# Fitting a minibinder to the acidic helices of TsaE

A tyrosine sits on a helix of TsaE, next to a run of acidic side chains, offering a binder both a ring to lean on and a hydroxyl for hydrogen bonding. The target is the Bacteroidota version of this tRNA threonylcarbamoyladenosine biosynthesis protein, and the binder is a helical minibinder of 80 residues.

Target sequence: MEYVYNLANINKASKLVIDNIKTSVVRIDGKMGAGKTKIISNICMQLGVKEVITSPTFSLINTYQSTNGPIYHFDFYRLQNSNEALDIGIEEYLESGNVCFLEWAEKIENHLPLNYDHYILKVVNDNTRRIFSLER

Starting binder: DEEKAEQLIQSLEVVSAYLRSKLAEREERRGEPFYKEAYAALERVEEILRRLARGEIISLEELKEGMKLLREIRERLRAQ

Backbone model:
């Protein structure tokens, strides 16, 4: 899938992602400030999360309660080596069957499962983003 | 701190559930020395989690030791 959006239609972009993901592990790549956390927040709200969603850059992982169980939200930006992710049980989280959203997942490339959904978020201009899936 | 302890407790729950499942897949090997050790380690962590569920205060050090124990078992299980 591919979609160009702004804040006025971010709900539609999020719905398209929800309708197109095929696994419980969703990797979203994009540069700093591209809006990864914003679209993850919108997706989570559509999945029934009621709490405020913020980037887990410092905590590594945040957990939210959704209609269908916990959602794990990871941000590996501050990770210095992939062994730190093993210390928290990253592979066990990704194999749990619960939804996982991954920011900066290139930091843990060697620990990703064989099958996951991979999205790229690009900045088109100040107000406009482009999100698209890679074939897996 | 409190946020680090909460995250570590969640990780203990996730990793212990995973290991319980993996050991159950190989129930026929339960009598082997490594598997006996793995079940004992898992029981120790599950007791920590039961103490937490009862409202006991568990130190960050004890939580870290529990996680270290599970991590060691996980690594050895992958070598099986």
């Amino acid at each position: 899938m591919e979609y160009v959006y702004n804040l006025a239609n971010i709900n539609k972009a999020s719905k398209l992602v929800i309708d197109n993901i095929k696994t419980s592990v969703v990797r979203i790549d994009g540069k700093m400030g591209a809006g990864k956390t914003k679209i993850i927040s919108n997706i989570c709200m559509q999945l029934g999360v009621k709490e405020v969603i913020t980037s887990p850059t410092f905590s590594l992982i945040n957990t939210y309660q959704s209609t269908n169980g916990p959602i794990y939200h990871f941000d590996f930006y501050r990770l210095q080596n992939s062994n730190e992710a093993l210390d928290i049980g990253i592979e066990e989280y990704l194999e749990s069957g619960n939804v996982c959203f991954l920011e900066w997942a290139e930091k843990i490339e060697n620990h990703l499962p064989l099958n996951y959904d991979h999205y790229i978020l690009k900045v088109v201009n100040d107000n406009t983003r482009r999100i698209f899936s890679l074939e897996r | 701190d409190e946020e680090k302890a909460e995250q570590l407790i969640q990780s203990l729950e996730v990793v212990s559930a995973y290991l319980r499942s993996k050991l159950a897949e190989r129930e026929e090997r339960r009598g082997e020395p490594f598997y006996k050790e793995a079940y004992a380690a898992l029981e120790r962590v599950e007791e920590i989690l039961r103490r937490l569920a009862r409202g006991e205060i568990i130190s960050l050090e004890e939580l870290k030791e529990g996680m270290k124990l599970l991590r060691e078992i996980r690594e050895r299980l992958r070598a099986q």

The tyrosine is the target's Tyr93. In the starting design, the binder's helix 1 runs past it, reaching from the target's Ser59 and Ile61 to Glu95, while helix 3 presents arginines to the target's Asp87, Glu91 and Glu92.

Every structure and outcome here reflects how a prediction model sees the interface, and none is a laboratory measurement. A script picks the edits, and each mutant is built on and compared with the incumbent, the best design so far.

## The binder's face toward Ile88, Glu92 and Tyr93

The first mutant, S11H on helix 1, ranks worse than the starting design. The binder's Ser11 rests against the target's Ile88 and hydrogen-bonds to its backbone and to Tyr93. With histidine, the model cannot place the binder confidently. The ring may be hard to accommodate in this particular design.

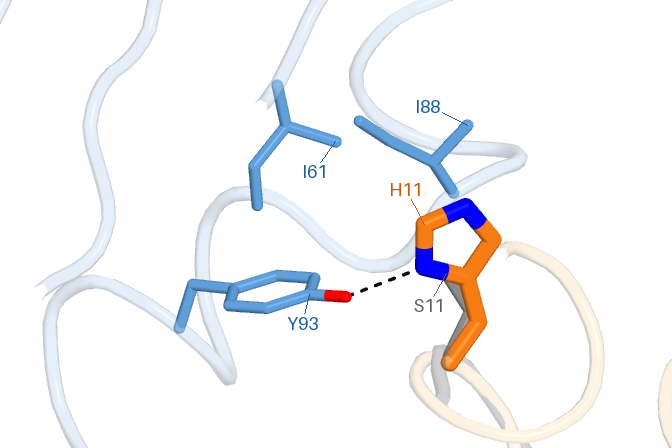
S11H beside the target's Ile61, Ile88 and Tyr93, with the old side chain in gray, the new one in orange and target residues in blue. Only one of the repeated predictions is pictured each time, with dashes for its possible hydrogen bonds; the text counts only contacts that most of the models share.

V14F/R78V has lower predicted affinity. Val14 on helix 1 nestles against the target's Glu92 and Tyr93, and Arg78 on helix 3 forms a salt bridge with its Glu91. No reliable binding mode emerges, and either the added bulk or the lost charge could be responsible.

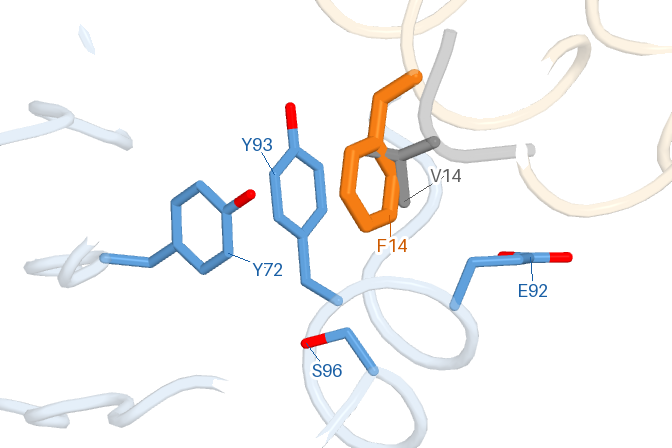
V14F with the target's Tyr72, Glu92, Tyr93 and Ser96.

With V14M/R74F, predicted affinity decreases. This pair lengthens the binder's residue 14 and removes Arg74, the helix 3 partner of the target's Glu92. Phenylalanine cannot replace that salt bridge, but the placement is uncertain and the two edits cannot be separated.

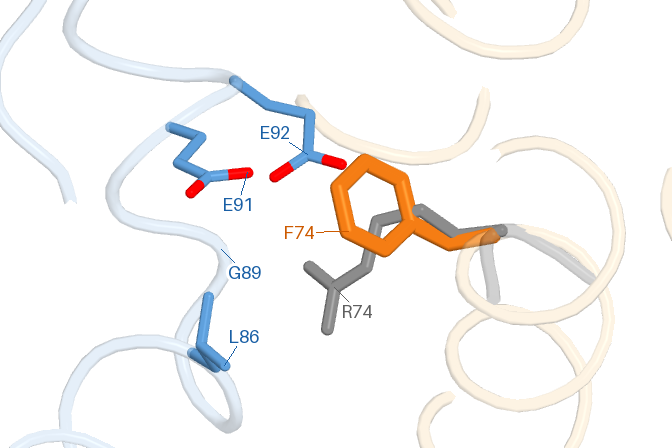
R74F, laid onto the earlier design's pose, near the target's Leu86, Gly89, Glu91 and Glu92.

S11W/M67F also ranks worse. Tryptophan replaces the small, hydrogen-bonding Ser11, and phenylalanine replaces Met67, a helix 3 residue that only grazes the target's Asp87, Ile88 and Gly89. The model settles on no convincing arrangement, perhaps because the rings crowd the same stretch of target.

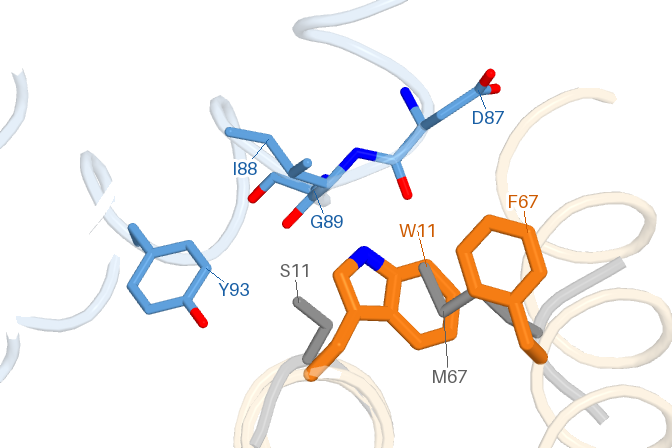
S11W/M67F around the target's Asp87, Ile88, Gly89 and Tyr93.

Predicted affinity is lower for V15S. The binder's Val15, on helix 1, lies against the target's Glu92, and swapping it for a smaller, polar serine leaves the docking in doubt. The starting interface may have little packing to spare.

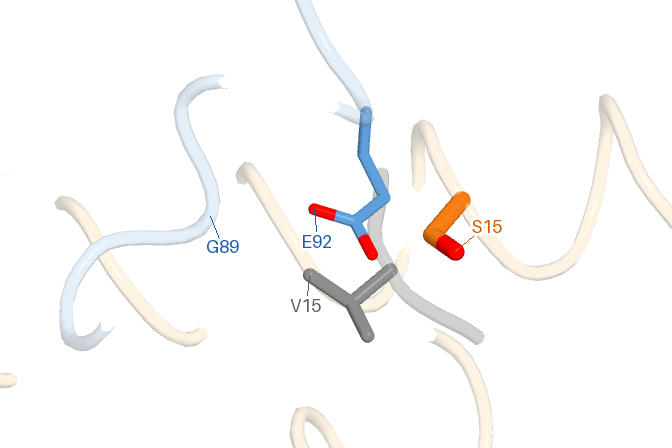
V15S next to the target's Gly89 and Glu92.

Q7K/V15A ranks below the incumbent too. Gln7, early in helix 1, hydrogen-bonds to the backbone of the target's Ser59 and touches Ile61, while alanine trims the side chain that meets Glu92. Without a trustworthy structure, the loss cannot be pinned on either edit.

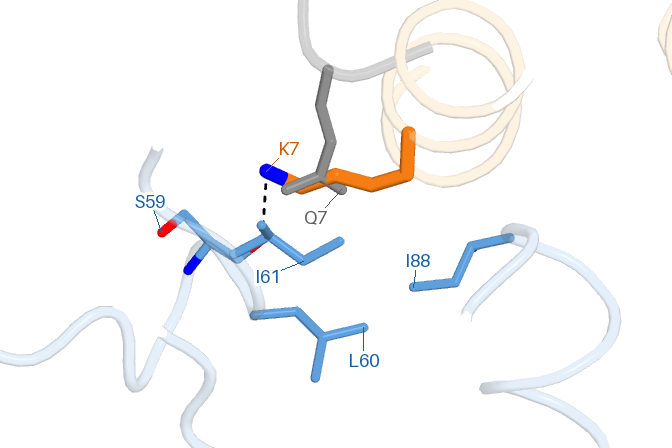
Q7K among the target's Ser59, Leu60, Ile61 and Ile88.

## Around the target's Glu92 and Glu95

Y18V, further along helix 1, brings a large increase in predicted affinity. The binder's Tyr18 lay against the target's Glu92 and Glu95 and hydrogen-bonded to the latter. Valine keeps the Glu92 contact and adds Ser96, while the binder's Lys22 gains a salt bridge with Glu95 and its Gln7 loses touch with Ile61. Plausibly, removing the ring lets the helix settle and frees Glu95 for a charged partner. This mutant becomes the incumbent.

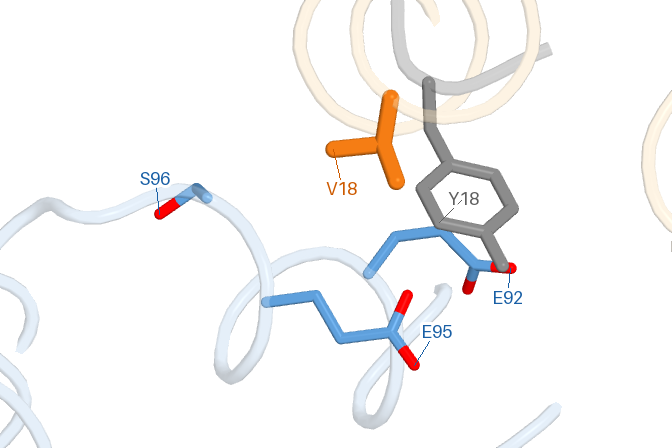
Y18V facing the target's Glu92, Glu95 and Ser96.

On this new background, V15S ranks about the same. Serine stays against the target's Glu92 and adds a hydrogen bond to it, and the binder's Leu19 now touches Glu92 as well. The interface with Val18 seems to absorb an edit that the starting one could not, but Val15 is retained.

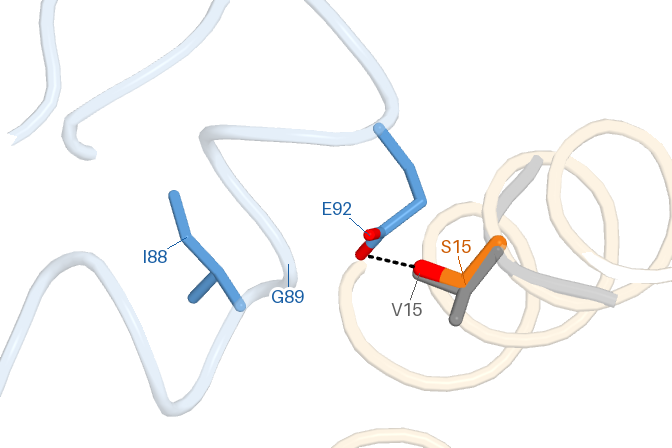
V15S with the target's Ile88, Gly89 and Glu92.

R71M/R74Q ranks far worse. On helix 3, Arg71 leans on the target's Leu86 and pairs with Asp87, while Arg74 bridges Glu91 and Glu92. Both replacements are neutral, and the binder no longer has a well-defined placement. Losing positive charge opposite such an acidic surface is the likely cause, though each arginine's share is unknown.

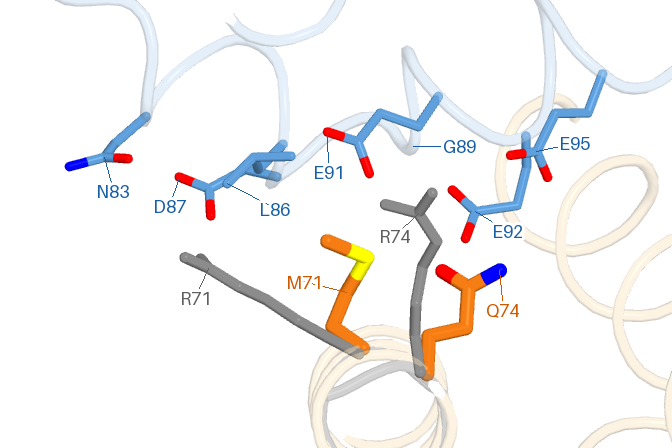
R71M/R74Q, laid onto the earlier design's pose, opposite the target's Asn83, Leu86, Asp87, Glu91, Glu92 and Glu95.

Predicted affinity is higher with S21R. The binder's Ser21, on helix 1, makes no lasting contact, whereas arginine is long enough to hydrogen-bond to the backbone of the target's Glu95. Its charge probably suits the acidic surroundings too. Arg21 joins Val18 in the incumbent.

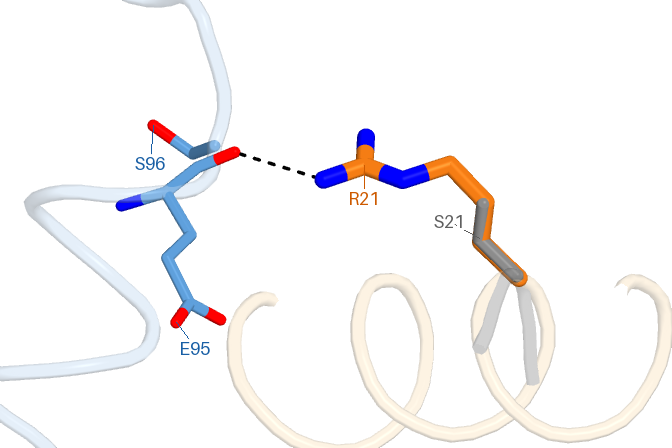
S21R near the target's Glu95 and Ser96.

## The middle of helix 1

For V15L, predicted affinity decreases sharply. Valine fits against the target's Glu92, but with leucine the model loses confidence in the complex. Leucine's forked, nonpolar end may sit awkwardly here, and it has no way to hydrogen-bond to the carboxylate.

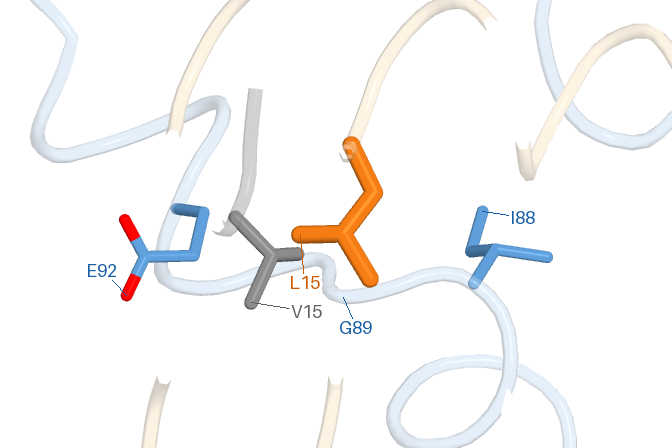
V15L beside the target's Ile88, Gly89 and Glu92.

Q10K/V14D ranks much worse, and the binder shifts on the target. Gln10 had hydrogen-bonded to the target's Thr63 and Tyr93, whereas lysine lies against Ile61 and Asn62. Asp14 takes over those hydrogen bonds and touches Tyr72 and Tyr93, giving up valine's contact with Glu92.

The binder's residues 11 and 15 now also touch the target's Tyr93, but Val18 leaves Glu92, Arg21 loses its bond to Glu95, and Lys22 trades its salt bridge for a backbone hydrogen bond. The new contacts apparently fail to compensate for a helix pulled out of position.

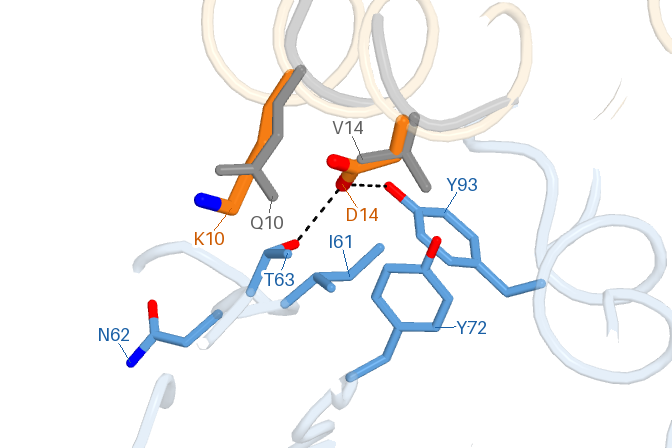
Q10K/V14D, with the old binder laid onto the new pose, near the target's Ile61, Asn62, Thr63, Tyr72 and Tyr93.

V15S, now alongside Arg21, leaves predicted affinity essentially unchanged. Serine again touches the target's Glu92 and hydrogen-bonds to it, which may offset the loss of valine's nonpolar surface. The incumbent stays.

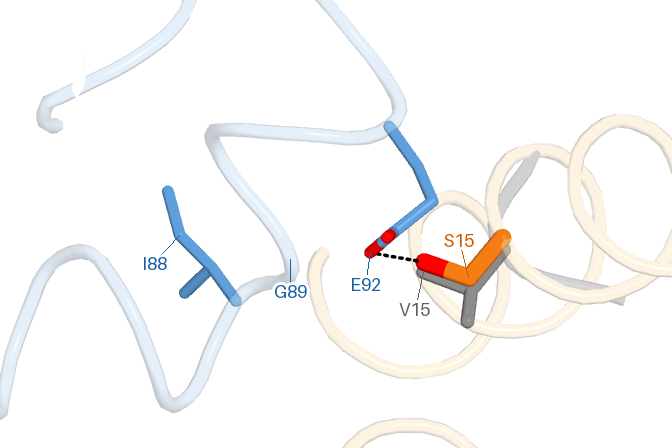
V15S in the Arg21 design, with the target's Ile88, Gly89 and Glu92.

Predicted affinity is far lower with S11R. The binder's serine hydrogen-bonds to the target's Ile88 backbone and to Tyr93, while arginine lies against both residues and bonds to neither. The likely lesson is that positive charge needs a partner, and this spot offers it no salt bridge.

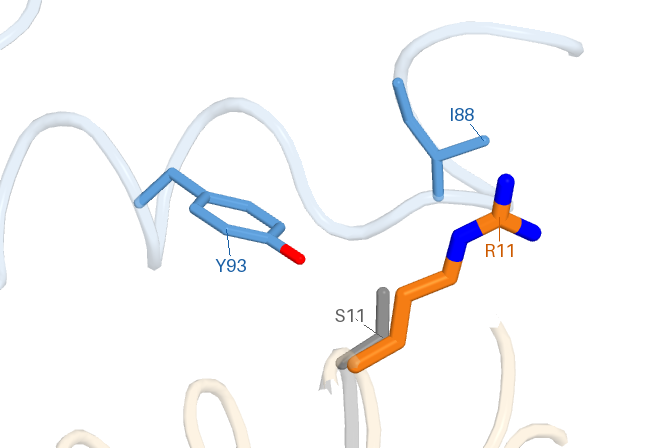
S11R against the target's Ile88 and Tyr93.

V15R/E32S ranks better. Where valine only touched the target's Glu92, Arg15 keeps that contact, adds a salt bridge and hydrogen-bonds to the backbone of Leu86. The binder's Ser11 also gains packing against Tyr93. Arginine's flexible stem and charged tip seem to suit this spot better than leucine does.

The binder's residue 32 is in a loop and makes no stable contact before or after. Arg15 is therefore the likelier contributor, although removing a negative charge could also help against an acidic target. Both edits are carried forward.

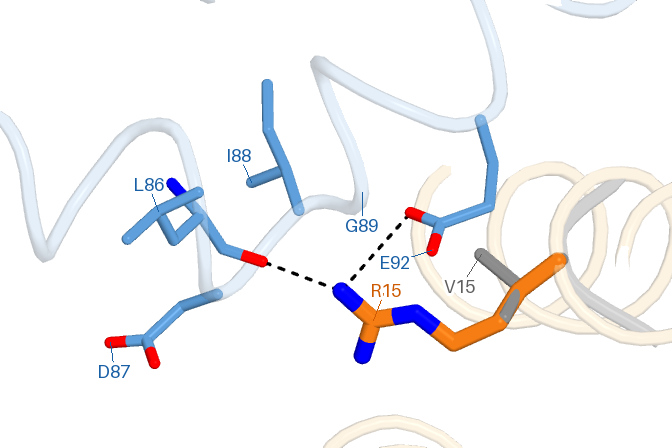
V15R with the target's Leu86, Asp87, Ile88, Gly89 and Glu92.

## Opposite the glutamate cluster

R74Y causes a large decrease in predicted affinity. In the incumbent, this helix 3 arginine forms salt bridges with the target's Glu91, Glu92 and Glu95. A neutral tyrosine cannot do that, and the predicted docking becomes unreliable. This edit isolates Arg74, suggesting that its removal also contributed to the earlier losses with phenylalanine and glutamine.

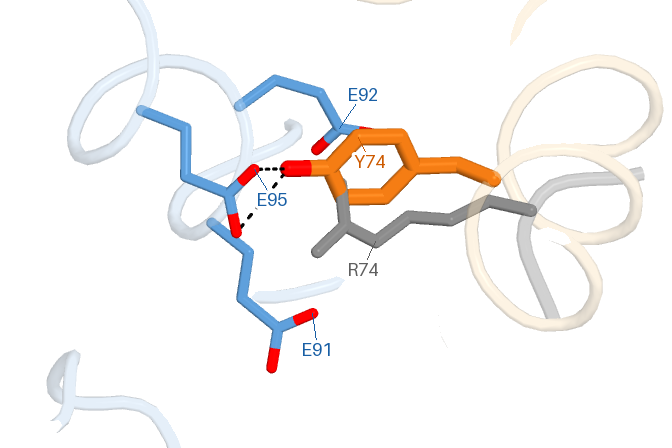
R74Y opposite the target's Glu91, Glu92 and Glu95.

V18G/R78Q ranks far below the incumbent. Glycine removes the side chain that sits against the target's Glu92, Glu95 and Ser96, and it tends to loosen helices. Glutamine removes a salt bridge to Glu91. Either could explain why the model finds no dependable fit.

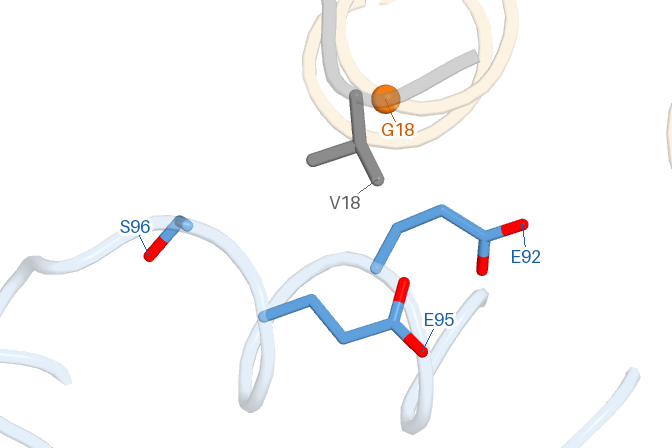
V18G near the target's Glu92, Glu95 and Ser96.

## The start of helix 1, and helix 2

With E6K/S11H, predicted affinity increases. The binder's residue 6 has no steady contact as either glutamate or lysine. His11 gives up serine's bond to the target's Ile88 backbone, but packs against Ile88 and Tyr93 and keeps a hydrogen bond to the tyrosine. The binder's Gln7 loses its bond to the Ser59 backbone.

S11H alone ranked worse on the starting design, and the contacts do not explain the reversal. The intervening edits may have made room for histidine, or the charge switch at position 6 may supply the gain. Both edits enter the incumbent.

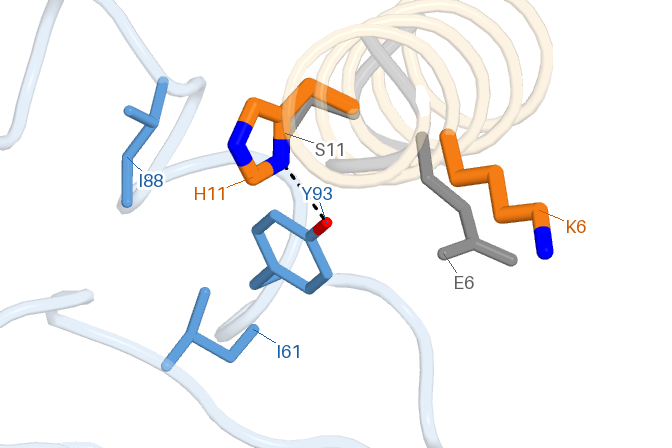
E6K/S11H, with the target's Ile61, Ile88 and Tyr93.

L52A ranks about level with the incumbent. Neither leucine nor alanine at this helix 2 position makes sustained contact with the target, which fits the lack of effect. Leu52 is retained.

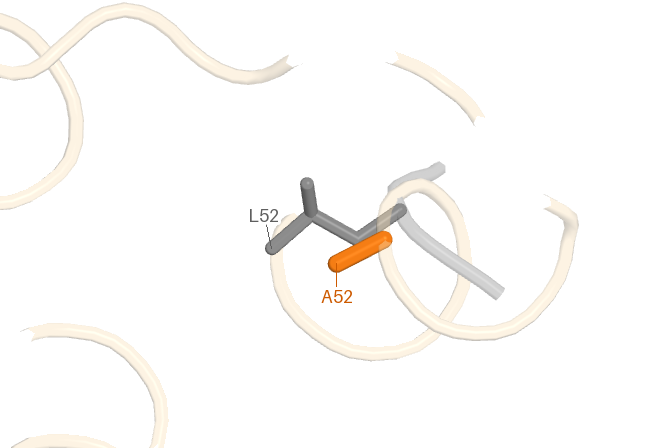
L52A, with no target residue close enough to be drawn.

## The whole interface

The best design overall carries E6K/S11H/V15R/Y18V/S21R/E32S. It ranks far better than the starting design, and its interface is predicted with confidence.

Final binder: DEEKAKQLIQHLEVRSAVLRRKLAEREERRGSPFYKEAYAALERVEEILRRLARGEIISLEELKEGMKLLREIRERLRAQ

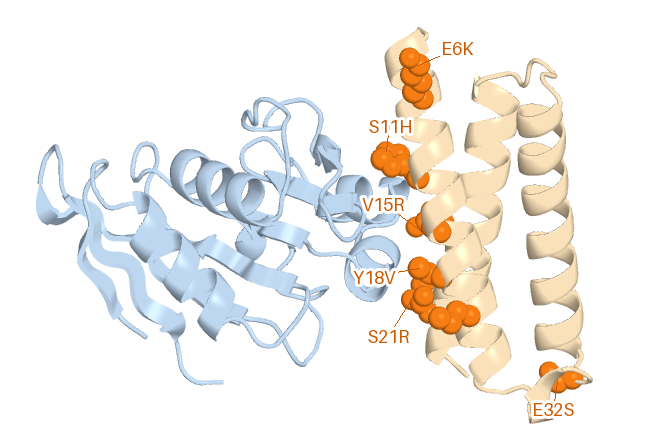
The final complex, with the target in pale blue, the binder in pale orange and side chains that differ from the start as orange spheres.

The predictions favor a binder that meets this target's acidic helices with long, positively charged side chains. On helix 3, Arg74 engages the target's Glu91, Glu92 and Glu95 and has the clearest individual support, flanked by Arg71 at Asp87 and Arg78 at Glu91. On helix 1, Arg15 pairs with the target's Glu92 and reaches the Leu86 and Asp87 backbone, while Arg21 and Lys22 hold Glu95.

Where helix 1 lies close to the target, the predictions favor modest side chains. Valine at binder position 18 fits against the target's Glu92 and Ser96 and ranks far better than tyrosine. The target's Tyr93 is served by Val14 and by hydrogen bonds from Gln10 and from position 11, which takes serine or, in the final context, histidine.

The predictions argue against neutralizing the helix 3 arginines, placing arginine at position 11 or putting leucine at position 15. Tryptophan at 11, larger or acidic residues at 14 and glycine at 18 also merit caution, though each appears only alongside another edit.